Client: The target is a bacterial PilT domain protein: MDVVVDTNVVVSGLLFKGLPGRIVSLWKQRDIIPYVTREIVDEYIRVLTYPKFQLSGLEIEYLVYQEILPYVEIVKPLTRVHVVHDDPADDMFLHCALAGQVKTIISGDKHLLDVQAYKSISILDPADFLQKFSG

The starting binder is a nanobody, numbered sequentially along its chain: EVQLQESGGGLVQAGGSLRLSCAASGSISSFLFMGWYRQAPGKQREVVAVIFSDGITKYVDSVKGRFTISRDNAKNTVYLQMNSLKPEDTAVYYCNVRRSDDDFSKEWGKGTLVTVSS

Structure prediction before any mutation:
Amino acid sequence: MDVVVDTNVVVSGLLFKGLPGRIVSLWKQRDIIPYVTREIVDEYIRVLTYPKFQLSGLEIEYLVYQEILPYVEIVKPLTRVHVVHDDPADDMFLHCALAGQVKTIISGDKHLLDVQAYKSISILDPADFLQKFSG
Amino acid sequence: EVQLQESGGGLVQAGGSLRLSCAASGSISSFLFMGWYRQAPGKQREVVAVIFSDGITKYVDSVKGRFTISRDNAKNTVYLQMNSLKPEDTAVYYCNVRRSDDDFSKEWGKGTLVTVSS
Repeated sequence: MDVVVDTNVVVSGLLFKGLPGRIVSLWKQRDIIPYVTREIVDEYIRVLTYPKFQLSGLEIEYLVYQEILPYVEIVKPLTRVHVVHDDPADDMFLHCALAGQVKTIISGDKHLLDVQAYKSISILDPADFLQKFSG
Repeated sequence: EVQLQESGGGLVQAGGSLRLSCAASGSISSFLFMGWYRQAPGKQREVVAVIFSDGITKYVDSVKGRFTISRDNAKNTVYLQMNSLKPEDTAVYYCNVRRSDDDFSKEWGKGTLVTVSS
């Protein structure tokens, strides 16, 4: 199942347990395929470097090359949209979903979740996604 | 909570070897990674070596080929074998563990001093 996963879910899933951690387990089992753009990968790395996470360069390198990059499909955005008015940076996840023809975005961000859907793309929080996926 | 105790530091001549041990109290079943870090006087603590839950190890370039990190899960212990020691390796060595359910800083040990004389 093809998905786009926002930064907060990815980072939380890599570093903490809970529902985001279950999303990371699904892509490592190859039950879901996360799609990314270069801009999204750069954002994952930038957030992992935040001092509050206290990650060394060796730990970030492991997460990127062992936990993320082996499992993702990289796409190039073709269309730009302006949908997430309160946080326009989040439009990058819609650009990725459009480019990859992905129908599901997994997000914990209120601004993106408030969109609910855009064209044929559904925006679900981790709990809703996992219930639909298992059920 | 997990408490850490480093041991094995001391004074050694350049070219010598030391083995550091880090004993963790409590369960380590939720570790993401375990590592050794060092702090020379007046400098920031820096990573030396890390072992991950899948057994992969990574080293900073300055110690690669000379230092080996390993673990004994039954004893909740991580080791750092330090060979071909240089004066530049002089520092207080700390171990740390990252758990998926906790903040990082509460798992620092007291450190063990390694002094490498020329």

Where do they meet?

Consultant: Around the target's helical L15, F53, L58, E59, E61 and Y62, and its loop residues K17, Q54, L55 and S56. All the structures and outcomes here are model predictions, untested by experiment. Each trial makes a substitution in the incumbent, the best design so far.

Client: Is F33L, in CDR1, favourable for binding?

Consultant: No, it is predicted to be strongly unfavourable. The binder's F33 rests against target L55 and E59, and with leucine no reliable complex emerges. The broad aromatic ring may be needed to fill that space.

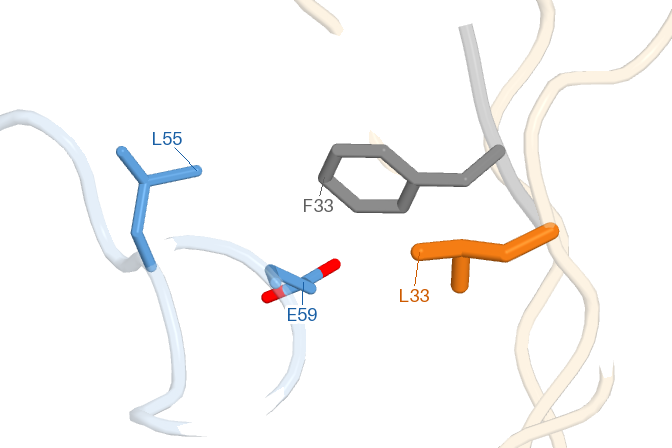
F33L beside target L55 and E59, with the old side chain gray, the new one orange and target residues blue. Here and below, any dashes link polar atoms that lie close in one sampled model; the discussion ignores those that don't recur across predictions.

Client: What is your verdict on R98N, in CDR3?

Consultant: A predicted hindrance. Arginine hydrogen-bonds to the backbone of target F53, whereas the shorter, neutral asparagine only grazes target E59. Binder Y37 also loses its hydrogen bond to E59. Reach and charge probably matter here.

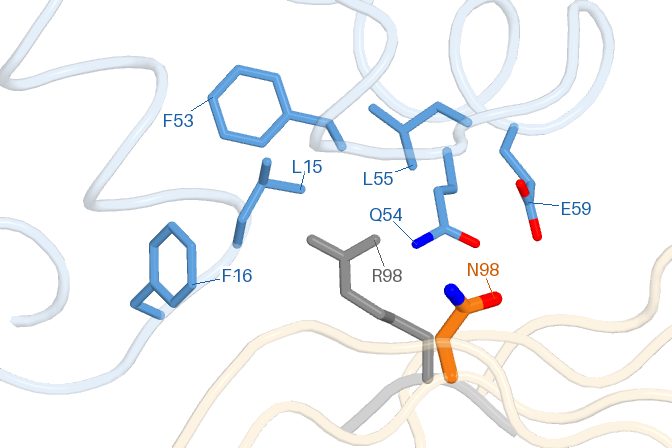
R98N with target F53, Q54, L55 and E59.

Client: Is the D102R variant a poorer binder than the incumbent?

Consultant: No, it is predicted to bind better, and becomes the incumbent. This CDR3 aspartate has no lasting contact, and arginine merely brushes target F16, so the benefit may be indirect. Binder K106 gains a salt bridge to target E59, while binder Y37 trades its E59 hydrogen bond for packing against target S56.

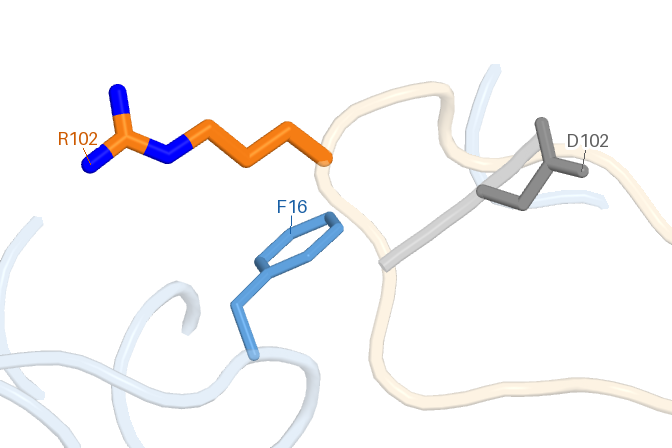
D102R near target F16, with the old binder superimposed on the new pose.

Client: Which way does binding move with Y59F, in CDR2?

Consultant: Neither way appreciably, in the prediction. Both rings only skim target L58, so the hydroxyl seems to contribute little.

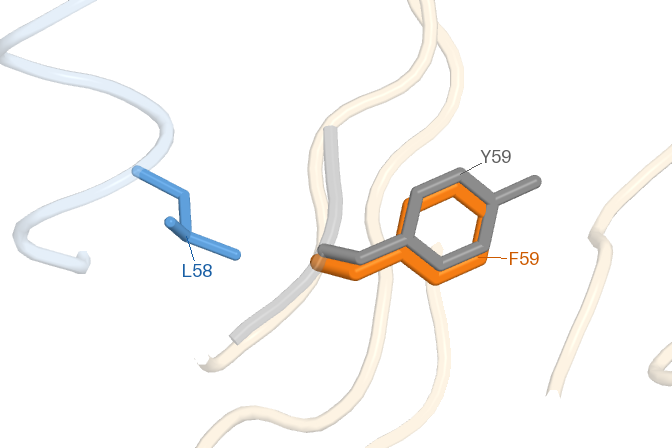
Y59F beside target L58.

Client: Is S100D, in CDR3, a favourable change?

Consultant: It is predicted to be neutral. Serine lies against target F16, while aspartate forms a salt bridge with target K17. Binder Y37 loses its contact with target S56, and exposed charge pairs often gain little over hydration. The incumbent stays.

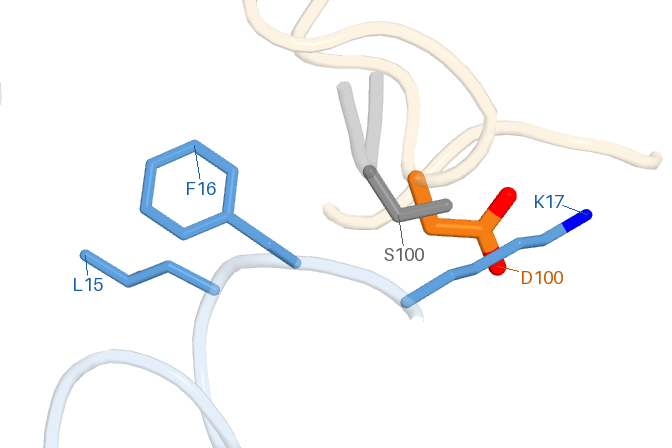
S100D with target L15, F16 and K17.

Client: Does V50I, in CDR2, help or hinder?

Consultant: It hinders badly, by prediction. Both side chains sit against target L58 and E59, so the contacts don't explain the drop. The spot may be too tight for another carbon.

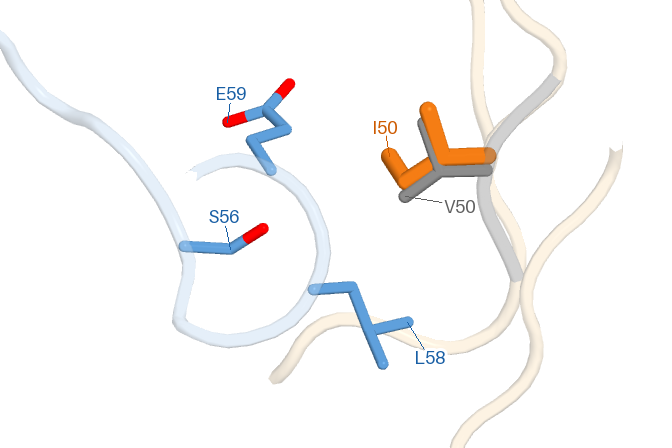
V50I with target S56, L58 and E59.

Client: Does L32I, in CDR1, make a poorer binder?

Consultant: Yes, it is expected to. Leucine nestles against target L15, but isoleucine, branching nearer the backbone, hardly reaches L14 and L15. Binder K106 also loses its bonds to target Q54 and E59. Shape apparently counts as well as hydrophobicity.

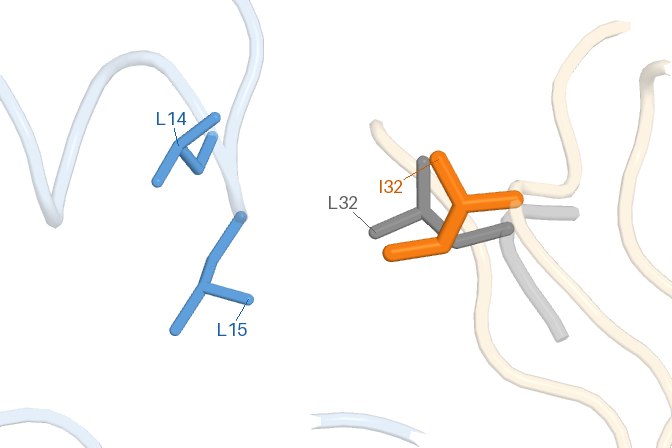
L32I beside target L14 and L15.

Client: In which direction does R98F take binding?

Consultant: Steeply downward, in the model. Arginine's hydrogen bond to the target's F53 backbone is beyond a phenylalanine side chain, and no dependable pose is found. A rigid, nonpolar ring seems ill suited here.

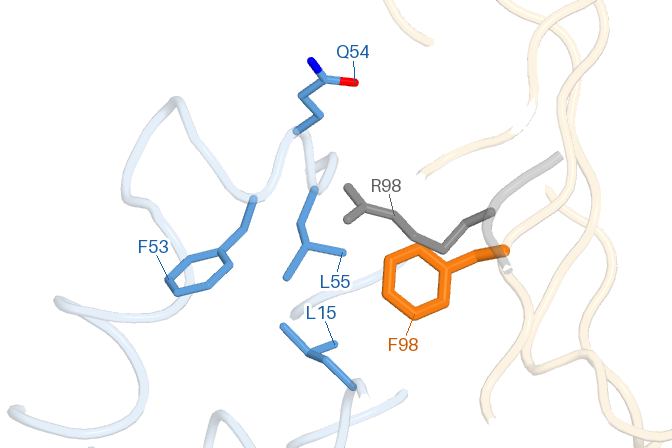
R98F with target L15, F53, Q54 and L55.

Client: Is F52S, in CDR2, favourable?

Consultant: Yes, it is predicted to be, and it joins D102R in the incumbent. Phenylalanine contacts target E59 and Y62, serine only Y62. However, binder F33 shifts its contact from target L55 to Y62, and binder K58 and V60 gain packing on target E61 and L58 respectively. Removing bulk may let the neighbours settle against the helix.

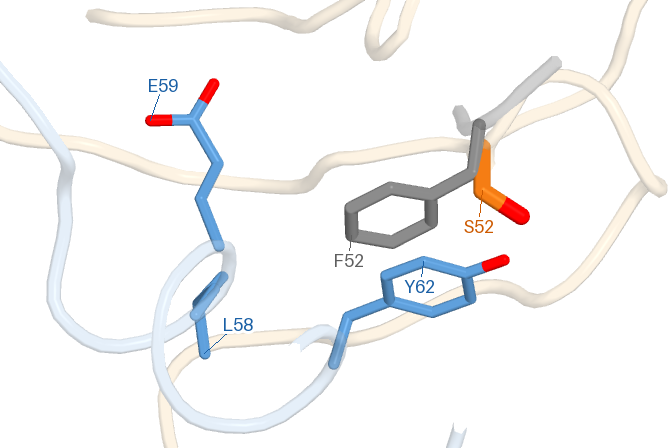
F52S with target L58, E59 and Y62.

Client: Your verdict on R98L?

Consultant: A major hindrance, as computed. Arginine now hydrogen-bonds to the backbone of target F53 and Q54 and leans on L55. Leucine keeps only a faint touch on L55, and binder L32 loses target L15. A hydrophobic chain evidently cannot replace those polar bonds.

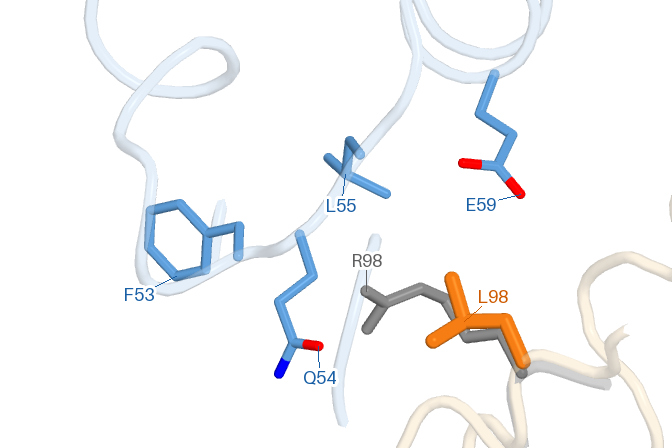
R98L with target F53, Q54, L55 and E59.

Client: Is the L32K variant poorer than the incumbent?

Consultant: Yes, far poorer in the prediction. Leucine's contact with target L15 disappears and the binder shifts position. Lysine pairs with target E67 but also approaches the like-charged target K28. A salt bridge seems poor compensation for disturbing a hydrophobic contact.

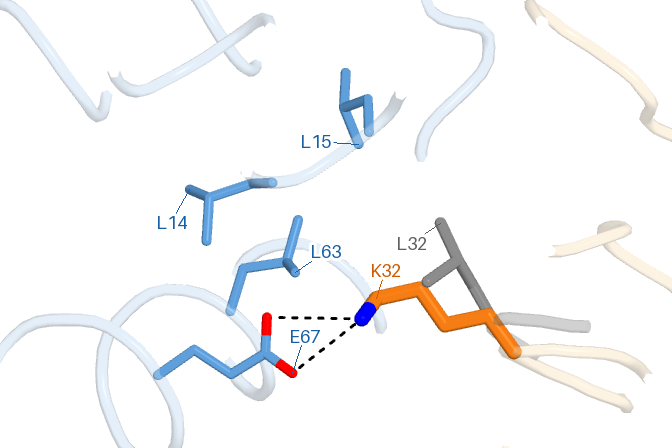
L32K with target L14, L15, L63 and E67.

Client: Which way does binding go with R98K?

Consultant: Sharply upward, by prediction, so it is carried forward with D102R and F52S. Lysine gives up arginine's bond to the target's F53 backbone, keeps the one to Q54, packs along Q54, L55 and E59, and forms a salt bridge with E59, which binder K106 relinquishes. Binder Y37 regains its hydrogen bond to E59, and binder K58 pairs with target E61. The compact amine probably fits between backbone and carboxylate better than arginine's broad tip.

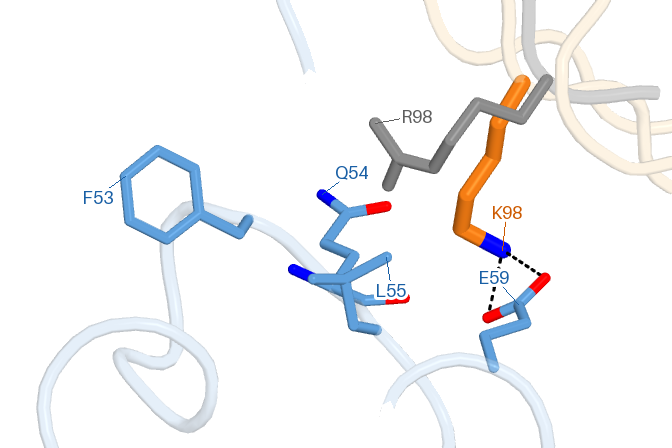
R98K with target F53, Q54, L55 and E59.

Client: Is K58G, in CDR2, favourable?

Consultant: It is modelled as neutral, so lysine stays. That lysine lies across target L58, E61 and Y62 and forms a salt bridge with E61, while glycine scarcely meets L58. The contacts don't explain why losing so much costs so little.

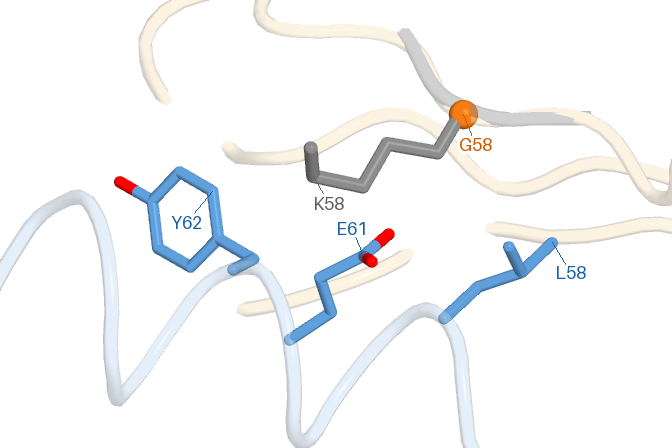
K58G with target L58, E61 and Y62.

Client: Is L32E a help, a hindrance or neither?

Consultant: A large predicted hindrance. Leucine now only lightly touches target L14, L15 and L63, but glutamate brings a negative charge close to target E67, and binder K98 loses its hold on target Q54. Charge of either sign seems unwelcome beside these leucines.

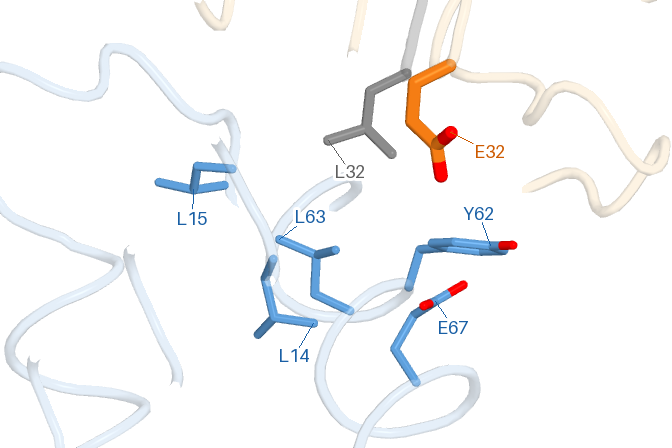
L32E with target L14, L15, L63 and E67.

Client: Is S52V a poorer binder?

Consultant: Yes, it is predicted to be. Valine contacts target Y62 just as serine does, so the contacts give no clear cause. As with phenylalanine, a larger nonpolar group may crowd its neighbours.

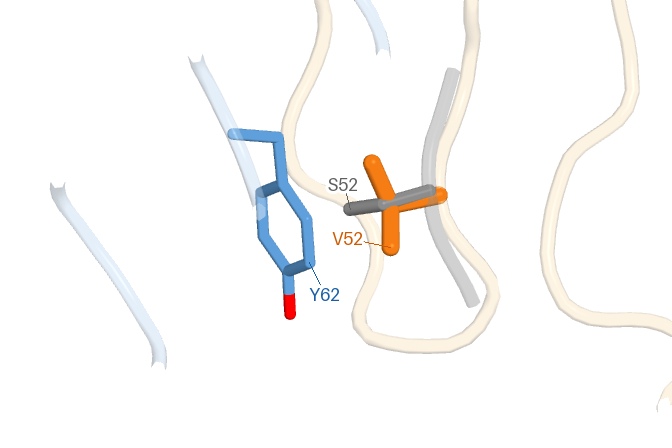
S52V beside target Y62.

Client: What direction does Y59D give?

Consultant: Essentially none, in the model, and tyrosine stays. Aspartate, like tyrosine, only grazes target L58. This peripheral position appears indifferent even to charge.

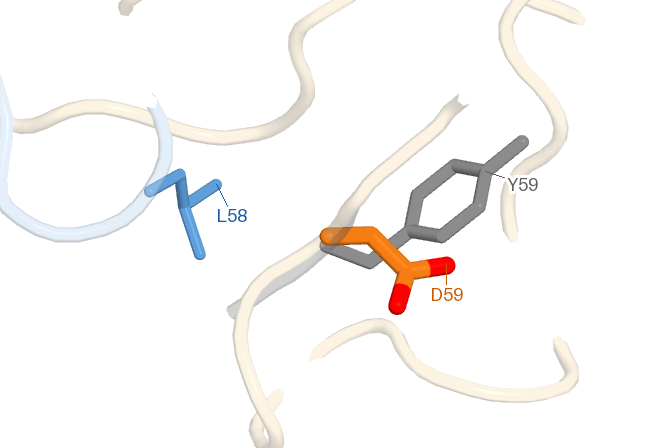
Y59D beside target L58.

Client: Is F33Y favourable?

Consultant: No, it is predicted to be very unfavourable. Phenylalanine is now surrounded by target L55, E59, Y62 and L63, and tyrosine yields no credible pose. Its hydroxyl may have neither room nor a partner there.

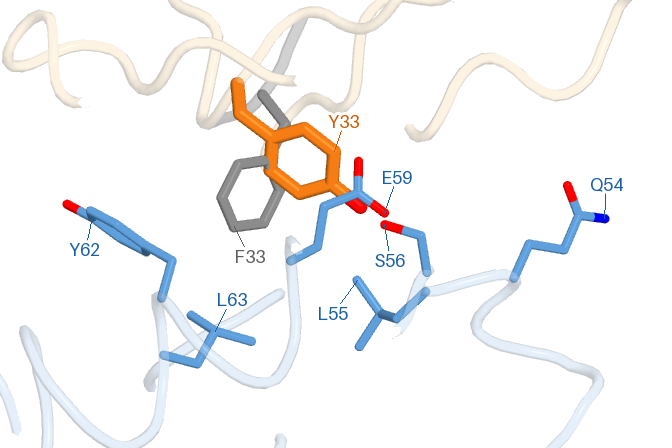
F33Y among target L55, E59, Y62 and L63, with the variant superimposed on the earlier design's pose.

Client: And your verdict on S52D?

Consultant: A severe hindrance, as modelled. Serine sits against target Y62, while aspartate leaves the complex without a trustworthy pose. A carboxylate may be costly to bury so near the target's acidic E59.

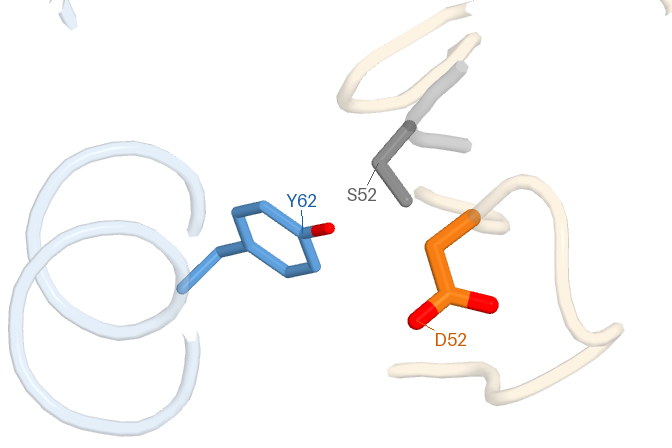
S52D beside target Y62.

Client: Which design comes out best overall?

Consultant: The one carrying F52S, R98K and D102R. It is predicted to bind far better than the starting design, and its interface is modelled with confidence.

Its sequence is: EVQLQESGGGLVQAGGSLRLSCAASGSISSFLFMGWYRQAPGKQREVVAVISSDGITKYVDSVKGRFTISRDNAKNTVYLQMNSLKPEDTAVYYCNVKRSDRDFSKEWGKGTLVTVSS

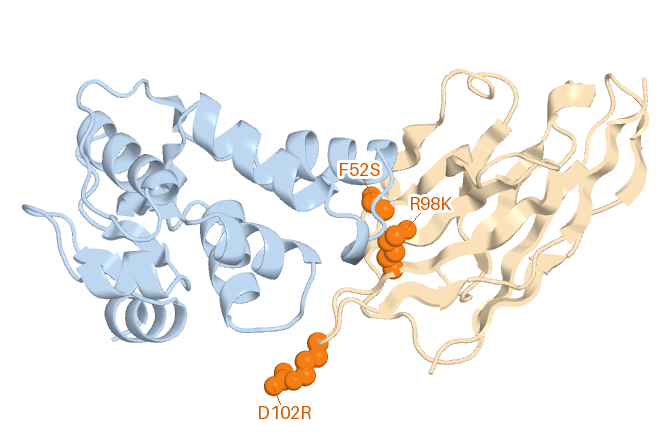
The final complex, with the target pale blue, the binder pale orange and the side chains that differ from the start as orange spheres.

Client: So what does this target want from a binder?

Consultant: The predictions favour a close fit around the target's L55, L58, E59 and Y62. On the binder, that means phenylalanine at 33, valine at 50 and a small, uncharged serine at 52. Lysine at 98 suits the target's Q54 backbone and E59, and binder Y37 also bonds to E59. Leucine is preferred at 32, near the target's leucines, and arginine beats aspartate at 102 despite little direct contact.

Binder V47 against target S56 and L58, D54 against Y62, D101 against the K17 backbone, and F104 against L15, F16, F53 and L55 extend the modelled interface, though no trial varies them. Binder positions 58, 59 and 100 tolerate the substitutions tried, and salt bridges from 58 or 100 bring no clear predicted benefit.

The predictions argue against leucine or tyrosine at binder position 33, extra bulk at 50 or 52, an acid at 52, charge or isoleucine at 32, and uncharged side chains at 98.